# Fitting a nanobody to the helical face of a DUF4926 protein

A leucine stands out on a helical face of the target, a DUF4926 domain-containing protein from Mucilaginibacter. In the starting design, a 120-residue nanobody, hydrophobic side chains from CDR1 and CDR3 gather around this leucine, while CDR2 reaches a neighboring surface of charged and nonpolar residues.

Target sequence: MNPDELTGLTVMVHPLLWDDPAGRTGQIGVITEADRGQYDYLVRFDDKMRAHYSAGALQVLQPPEKLYELMENRATTLSPGVLNDLHTLVLLQRYGSARQFRTAFELVQQHEHLQPLATLSLEEALGEYRGCRVGR

Starting binder: QVQLQESGGGLVQAGGSLRLSCAASGSLASINLVGWYRQAPGKQRELLASITSRGITDYADSVKDRFTISRDNAKNTVYLQINSLKPEDTAVYYCNSFKFTGRGTLEEYWGQGTQVTVSS

This is the structural model for those sequences.
């Protein structure tokens, strides 16, 4: 996850968030402003309303390369249905539109077993980016 | 190998409706995503709607209040209901499908298209 490219990123408010003053748990929105010095992100939802969230409060989709790794490493232990869903998530991300990312999150929300496989917090995604790009 | 055949196009007056069909000759259940596109002469192909194997749908803003995508796995067919047609909807309508093999190879299939012509 490149922290300089977060505006426009589709995210989901963590569905298990304990205290969300905006009442948006599990809702899908798009980051419109990122304040990396405060780790604070302004998210716009379908009703045009906006709310601030920390990186730990937001979920993102696992990127296609990580989903391919998961499918390769778990090919014999995952059910054919789950493998098919993971492939669908790769396809939806490759189209790259905000609508297709919303479709991907909707798939994940309807199938609980996909959530731990196919999403991670934005905080985790930012940590993996730094770990993978030493010397940036 | 999956083959796709569109049908249901034709000449229709403005305000009318058509139901387009995308029949798959292979197993539709193994196809991850089916999309409906259109292309008018001299224009780029435009994605109108898509449906996943789980039945989750997506629509372009320009058509979401007039078009409905659905699937019938028993008939190996995906439908696009197109309502309140306007002359600017005149185009060749295509379905496509994407399928991953067990080794992550992406296979993309297109039908030959069906003409929709909307008269005033």
């Amino acid at each position: 996850m490149n922290p300089d490219e977060l505006t426009g990123l589709t995210v989901m408010v963590h569905p298990l968030l304990w205290d969300d003053p905006a009442g948006r748990t599990g809702q899908i929105g798009v980051i419109t402003e990122a304040d990396r010095g405060q780790y604070d992100y302004l998210v716009r939802f379908d009703d045009k309303m906006r709310a601030h969230y920390s990186a730990g409060a937001l979920q993102v989709l696992q990127p296609p390369e990580k989903l391919y790794e998961l499918m390769e490493n778990r090919a014999t232990t995952l059910s054919p249905g789950v493998l098919n869903d993971l492939h669908t998530l790769v396809l939806l991300q490759r189209y790259g539109s905000a609508r297709q990312f919303r479709t991907a999150f909707e798939l994940v929300q309807q199938h609980e077993h996909l959530q731990p496989l196919a999403t991670l917090s934005l905080e985790e995604a930012l940590g993996e980016y730094r770990g993978c790009r030493v010397g940036r | 190998q999956v083959q796709l055949q569109e049908s249901g196009g034709g000449l229709v007056q403005a305000g009318g409706s058509l139901r387009l069909s995308c029949a798959a000759s292979g197993s539709l259940a193994s196809i991850n995503l089916v999309g409906w596109y259109r292309q008018a002469p001299g224009k780029q192909r435009e994605l109108l709607a898509s449906i996943t194997s789980r039945g989750i749908t997506d629509y372009a803003d320009s058509v979401k209040d007039r078009f409905t995508i659905s699937r019938d796995n028993a008939k190996n067919t995906v439908y696009l209901q197109i309502n309140s047609l306007k002359p600017e909807d005149t185009a060749v309508y295509y379905c496509n499908s994407f399928k991953f093999t067990g080794r992550g190879t992406l296979e993309e299939y297109w039908g030959q298209g069906t003409q929709v012509t909307v008269s005033s």

All structures here, and all gains, losses and ties, are computed estimates rather than measurements. Residues are numbered sequentially along each chain, without an antibody numbering scheme. Every replacement is in the binder, and each variant is made from and compared with the reference, the best design so far.

## The surface around target Leu91

The first variant combines p.Asn96Asp and p.Phe100Leu in CDR3. Asn96 has no lasting target contact, whereas Phe100 lies against target Tyr68, His87, Val90 and Leu91. The predicted interaction suffers, and the starting design remains the reference. Leu100 keeps only Tyr68 and His87, and Asp96 grazes target Tyr95. Leucine probably covers this patch less well than a ring, although either replacement could be responsible.

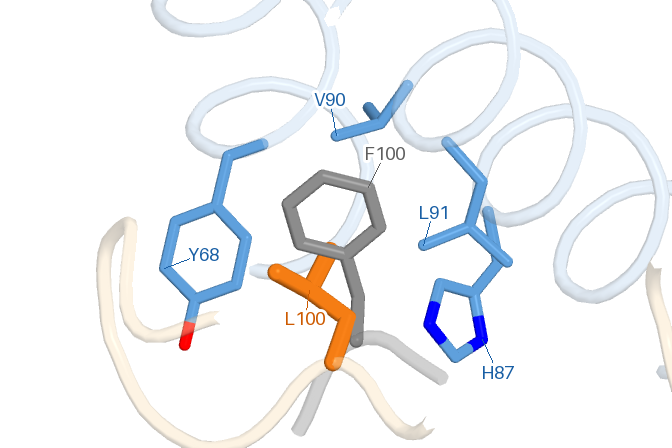
The p.Phe100Leu site, with the old binder laid onto the new pose, shows the old side chain in gray, the new in orange, and target Tyr68, His87, Val90 and Leu91 in blue. The close-ups each come from a single predicted structure, whose polar contacts are dashed; only those that persist from model to model count as bonds in the text.

In CDR1, p.Leu33Tyr changes a residue that rests on target Leu91 and Leu92. For this binder, the replacement is predicted to help binding, and the variant becomes the reference. Tyr33 retains both leucines and adds a hydrogen bond to target Gln100. The ring, its hydroxyl or both may supply the gain.

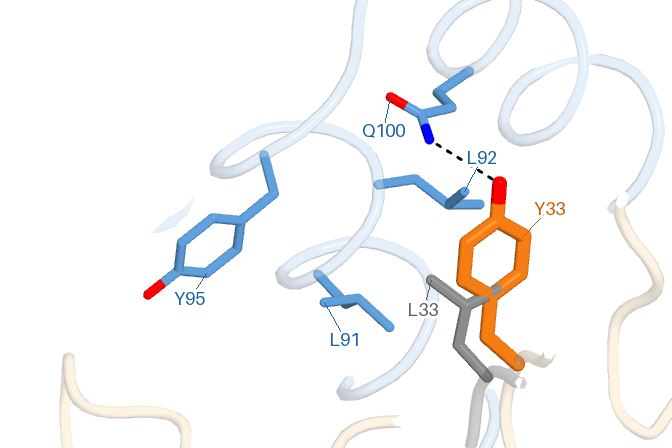
The p.Leu33Tyr replacement is shown with target Leu91, Leu92, Tyr95 and Gln100.

Next, p.Tyr33Trp enlarges the ring that touches those leucines and bonds to Gln100. The computed affinity moves sharply downward, so tyrosine stays. Trp33 still meets the leucines but loses the hydrogen bond, and binder framework residue Leu47 loses its hold on target Arg99. The indole may be too bulky to fit without shifting the binder.

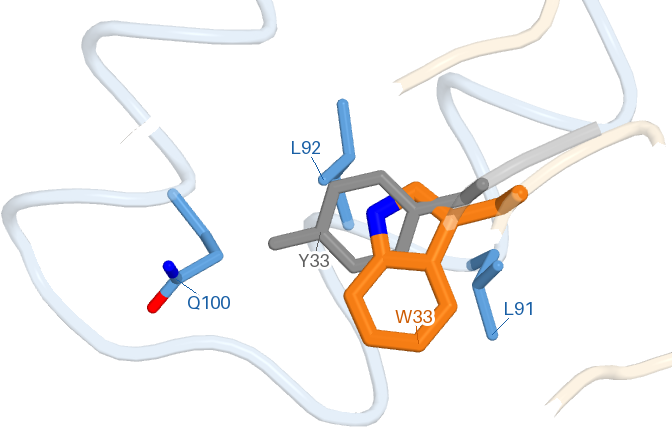
The p.Tyr33Trp replacement is shown with target Leu91, Leu92 and Gln100.

## CDR2 and target Asp85

The pair p.Arg54Asn and p.Tyr59Glu alters CDR2. Arg54 forms a salt bridge with target Asp85 and lies along target Leu107 and His111, while Tyr59 only brushes target Arg99. Our calculations indicate that the pair strongly disfavors complex formation, and it is dropped. No reliable pose emerges, so the loss of the salt bridge is only a plausible cause.

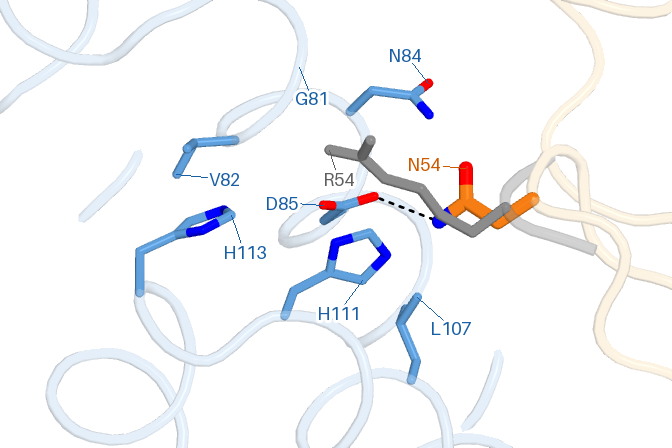
The p.Arg54Asn replacement appears among target residues including Asn84, Asp85, Leu107 and His111.

On its own, p.Arg54Leu exchanges the same partner of Asp85 for a hydrophobic residue. The modelled interaction suffers greatly, and the reference stands. Again the binder cannot be placed with confidence. This variant isolates position 54 and suggests that nonpolar bulk cannot substitute for the charge and reach of arginine.

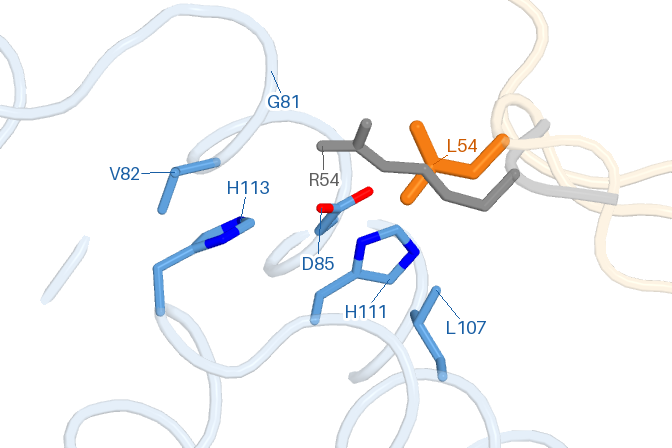
The p.Arg54Leu replacement appears among target residues including Asp85, Leu107 and His111.

## The target's tyrosines and the flanking CDR2 contacts

In CDR3, p.Phe98Thr accompanies p.Gly104Arg. Phe98 sits against target Leu91 and Tyr95, and the Gly104 backbone hydrogen-bonds to target Tyr68. The pair is expected to help binding, and this variant becomes the reference.

Thr98 keeps Leu91 and hydrogen-bonds to Tyr95, which also gains packing from binder Tyr33 and a hydrogen bond from binder Asn96. Arg104 lies against Tyr68 and forms salt bridges with target Glu65 and Glu72. A smaller residue at 98 may let its neighbors close around Tyr95, while a long cation suits the acidic patch. The two contributions cannot be separated.

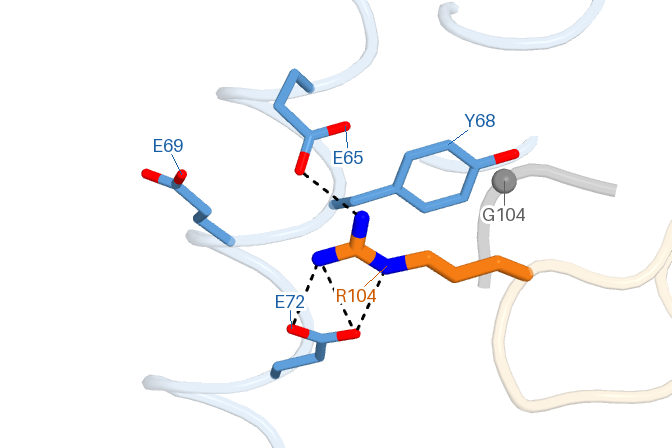
The p.Gly104Arg site is shown with target Glu65, Tyr68, Glu69 and Glu72, with the old binder laid onto the new pose.

The next variant carries p.Tyr33Asp and p.Phe100Ile. Tyr33 now touches target Leu91, Leu92, Tyr95 and Gln100, and Phe100 covers target Tyr68, His87 and Val90. Under these replacements, predicted affinity falls steeply, and neither is kept. There is no dependable pose to inspect, but removing both rings and placing a carboxylate beside leucines is likely to be costly.

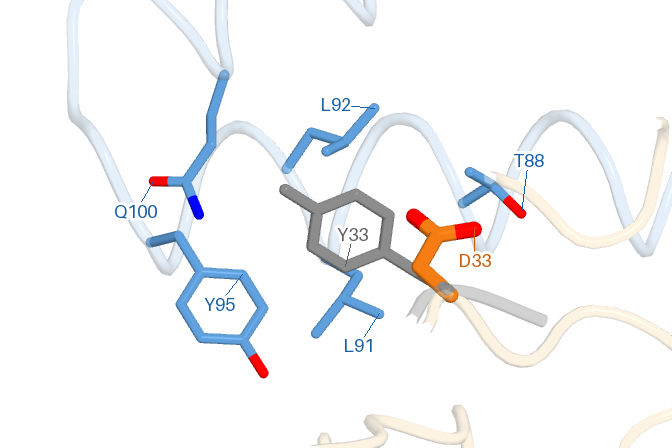
The p.Tyr33Asp site, laid onto the earlier design's pose, is shown with target Thr88, Leu91, Leu92, Tyr95 and Gln100.

In CDR2, p.Ile56Thr and p.Asp58Ser introduce small hydroxyl side chains. Ile56 contacts target Glu106, Leu107 and Gln110, and Asp58 forms a salt bridge with target Arg99. The calculations weigh heavily against complex formation, so the reference is unchanged. The pose is uncertain, though the pair presumably gives up both nonpolar packing and charge pairing.

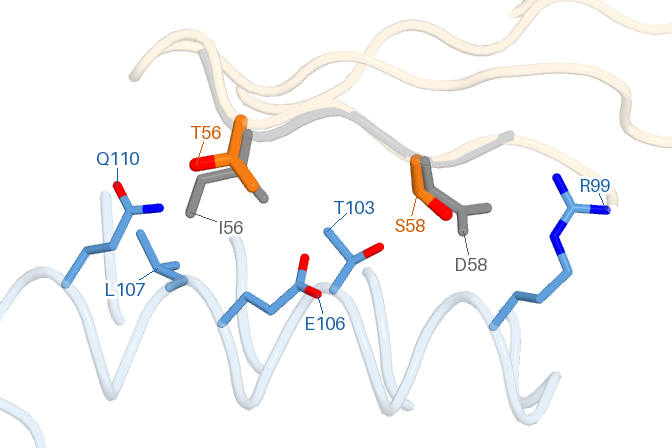
The p.Ile56Thr and p.Asp58Ser variant, laid onto the earlier design's pose, is shown with target Arg99, Thr103, Glu106, Leu107 and Gln110.

Another variant joins p.Tyr33Leu to p.Thr52Tyr. Tyr33 spans the target's Leu91, Leu92, Tyr95 and Gln100, whereas Thr52 in CDR2 scarcely reaches target Thr88 and Thr103. The predicted interaction suffers, and the pair is set aside. Tyr52 meets Thr88 and Leu92, but Leu33 retains only Tyr95. The new ring apparently fails to make up for the one removed.

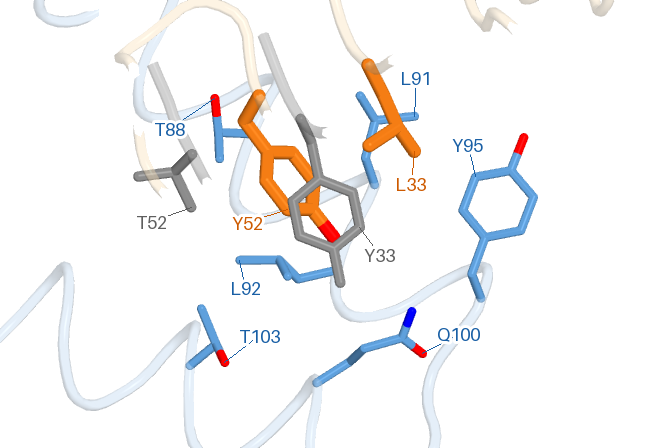
The p.Tyr33Leu and p.Thr52Tyr replacements are shown with target Thr88, Leu91, Leu92, Tyr95, Gln100 and Thr103.

With p.Glu108Asn, CDR3 loses a charge that lightly touches target Tyr95. The replacement is roughly binding-neutral in the model and is not carried forward. Asn108 hydrogen-bonds to Tyr95, and nearby packing shifts, with target Leu91 gaining binder Phe100 but losing binder Tyr33. The new bond may do little more than replace one to water.

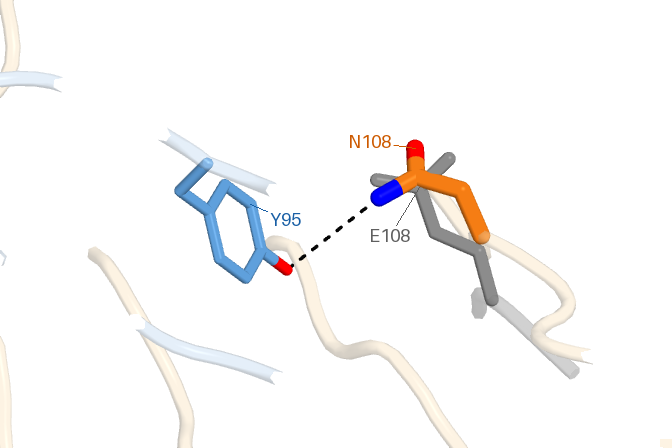
The p.Glu108Asn replacement is shown beside target Tyr95.

The replacements p.Ser53Ile and p.Asn96Arg change small polar residues that hydrogen-bond to target Asn84 and Tyr95, respectively. Computed affinity moves downward, and the reference holds. Ile53 only skims Asn84, and Arg96 rests against Tyr95 without the bond. Lost hydrogen bonding or added bulk at either site could account for this.

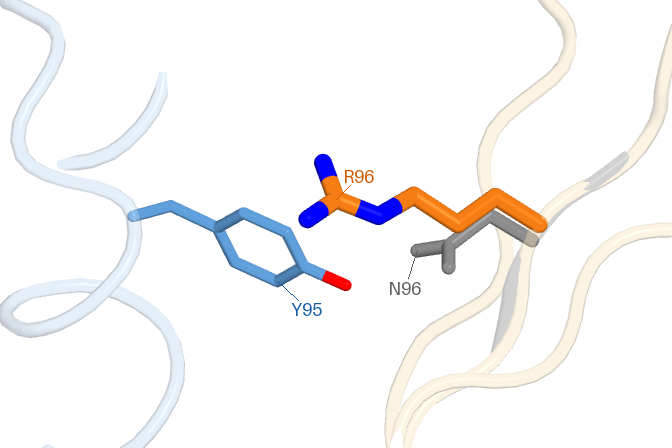
The p.Asn96Arg replacement is shown beside target Tyr95.

## From target Leu107 across the helical face

The single replacement p.Ile56Met changes the branched side chain lying against target Glu106, Leu107 and Gln110. Our calculations indicate that it strongly disfavors complex formation, so isoleucine stays. Met56 touches the same residues, and the contacts therefore do not explain the result. A more rigid, branched shape may matter here.

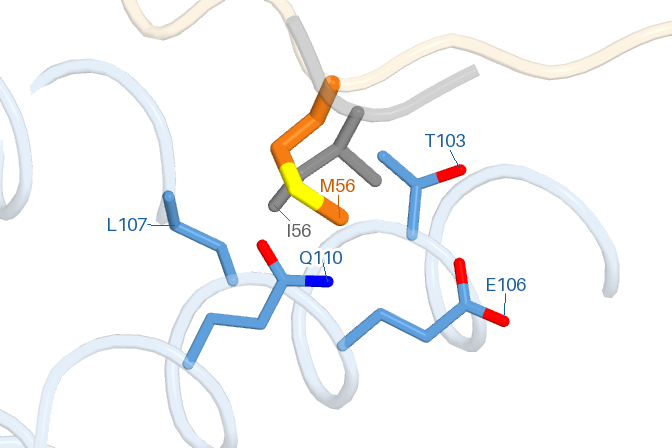
The p.Ile56Met replacement is shown with target Thr103, Glu106, Leu107 and Gln110.

Next, p.Ile56Val shortens that same side chain, while p.Arg104Phe replaces the arginine touching target Glu65, Tyr68 and Glu72. The modelled interaction suffers, and neither is retained. Val56 keeps target Leu107 and gains Thr103 but loses Glu106 and Gln110. Phe104 keeps Tyr68 without the salt bridges, although binder Arg103 now pairs with Glu72. Shorter reach and reduced charge pairing may both contribute.

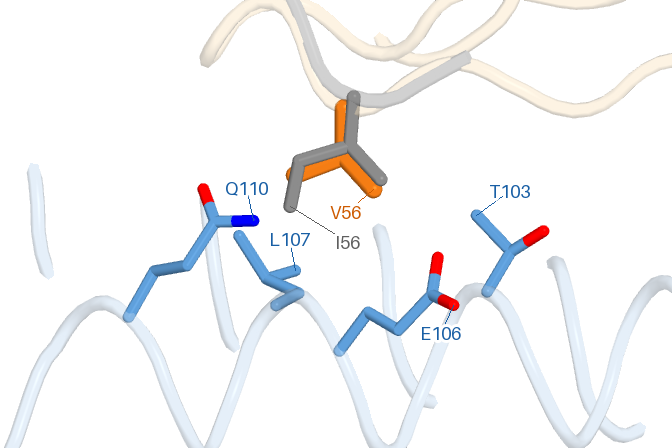
The p.Ile56Val replacement is shown with target Thr103, Glu106, Leu107 and Gln110.

The pair p.Tyr33Val and p.Phe100Arg removes one ring from the target's Leu91, Leu92 and Tyr95 patch and another from its Tyr68, His87 and Val90 patch. This is predicted to hinder binding severely, and the variant is discarded. No convincing pose is found. Valine may be too short for the first patch, and arginine too polar for the second.

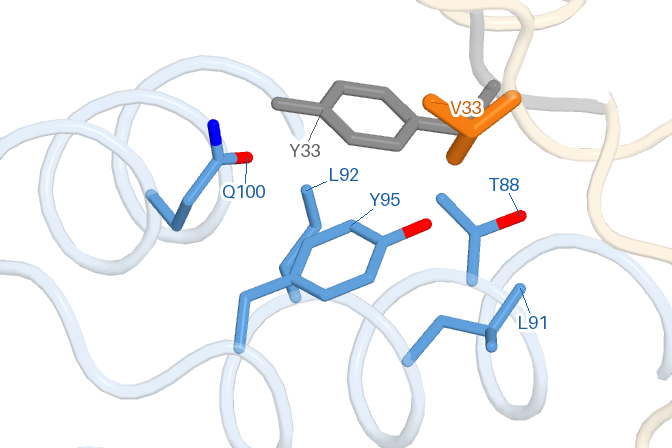
The p.Tyr33Val replacement is shown with target Thr88, Leu91, Leu92, Tyr95 and Gln100.

In another pairing, p.Tyr33Phe removes the hydroxyl that bonds to target Gln100, and p.Thr52Ile changes the threonine that grazes target Thr88 and Thr103. Predicted affinity moves upward, making this variant the reference.

Phe33 preserves packing with target Leu91, Leu92 and Tyr95, while Ile52 nestles among target Thr88, Leu92, Thr103 and Leu107. The backbone of binder Arg103 gains a hydrogen bond to target His87, and binder Asn96 loses its bond to Tyr95. Fuller hydrophobic packing probably outweighs the lost polar contacts. Neither replacement is isolated, but the Gln100 bond appears dispensable in this setting.

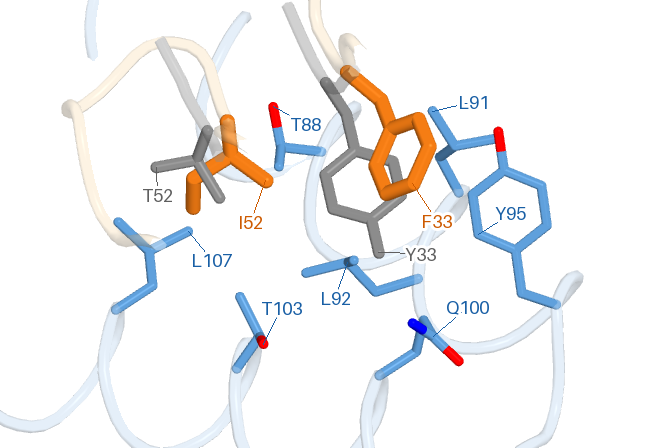
The p.Tyr33Phe and p.Thr52Ile replacements are shown with target Thr88, Leu91, Leu92, Tyr95, Gln100, Thr103 and Leu107.

## Around target His87 and Arg99

In CDR3, p.Arg103His comes with p.Leu106Tyr. Arg103 bonds through its backbone to target His87, and Leu106 leans on target Leu91 and Arg94. Our calculations indicate that the pair is about neutral toward complex formation, and the reference is kept. His103 makes no persistent contact, while Tyr106 has the same partners as leucine. These positions seem tolerant, unless opposing effects cancel.

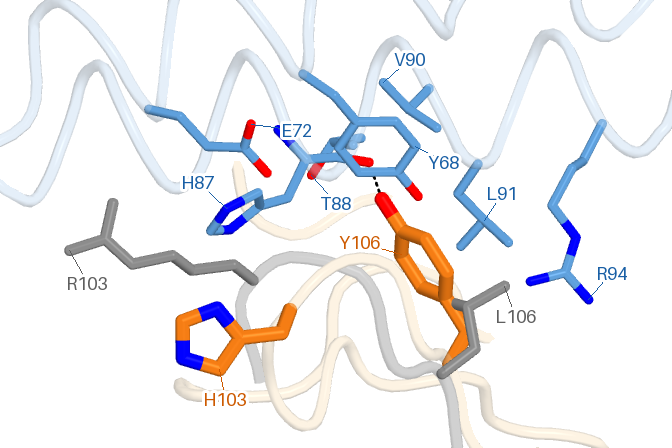
The p.Arg103His and p.Leu106Tyr replacements appear among target residues including Tyr68, His87, Leu91 and Arg94.

The combination of p.Tyr59Trp and p.Phe100Pro alters a glancing contact with target Arg99 and the ring covering target Tyr68, His87 and Val90. The computed interaction suffers, and both are dropped. Trp59 remains marginal, Pro100 reaches only His87, and binder Arg103 loses its backbone bond. Proline likely covers too little surface and may also reshape the loop.

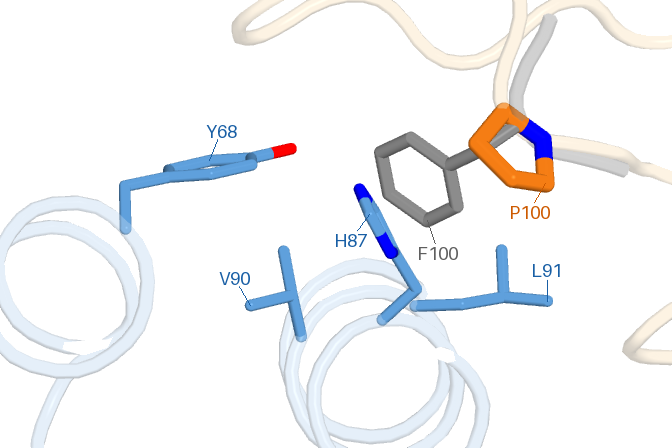
The p.Phe100Pro replacement is shown with target Tyr68, His87, Val90 and Leu91.

A further variant carries p.Ser30Asp and p.Asp58Gly. Ser30 in CDR1 just reaches target Asn84, while Asp58 lies against target Arg99 in a salt bridge. The pair is expected to hinder binding greatly and is not adopted. Asp30 finds no steady partner, and Gly58 merely brushes target Gln100. Losing the salt bridge is the likelier cause, though it is not tested alone.

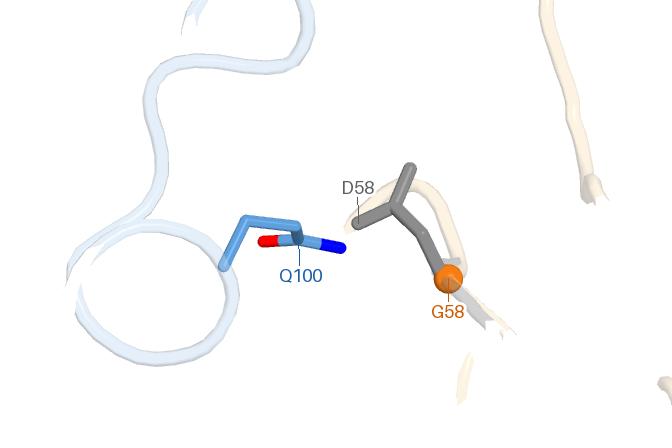
The p.Asp58Gly site is shown with target Gln100, with the old binder laid onto the new pose.

## The whole interface

The best design differs from the start by p.Leu33Phe, p.Thr52Ile, p.Phe98Thr and p.Gly104Arg. It is predicted to be far better than the starting nanobody, and its interface is modelled with confidence.

Final binder: QVQLQESGGGLVQAGGSLRLSCAASGSLASINFVGWYRQAPGKQRELLASIISRGITDYADSVKDRFTISRDNAKNTVYLQINSLKPEDTAVYYCNSTKFTGRRTLEEYWGQGTQVTVSS

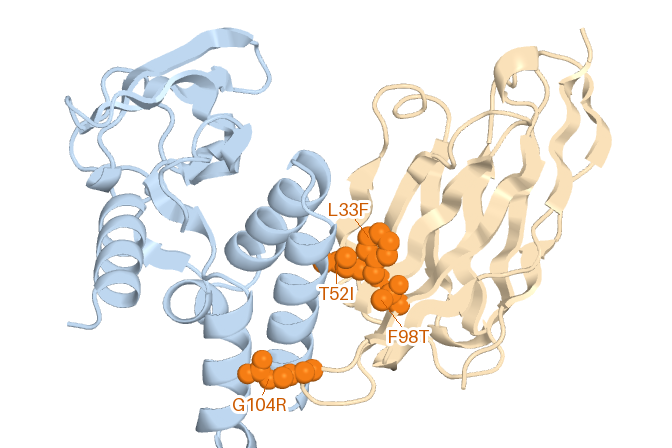
The final complex shows the target in pale blue and the binder in pale orange, with side chains that differ from the start as orange spheres.

The predictions favor a closely fitted hydrophobic center. At binder position 33 they prefer a single aromatic ring against target Leu91, Leu92 and Tyr95. They also favor isoleucines at binder positions 52 and 56 around target Thr103 and Leu107, and phenylalanine at 100 across target Tyr68, His87 and Val90.

Around that center, the favored design matches charges: binder Arg54 with target Asp85, binder Asp58 with target Arg99, and binder Arg104 with target Glu65 and Glu72. The binder's small polar residues supply hydrogen bonds, Asn32 and Ser53 to target Asn84 and Thr98 to target Tyr95.

The clearest choices to avoid, each modelled alone, are tryptophan at binder position 33, leucine at 54 and methionine at 56. With less certainty, because the replacements come in pairs, the predictions also disfavor losing the ring at 33 or 100, shrinking 56, or removing the charge at 58 or 104.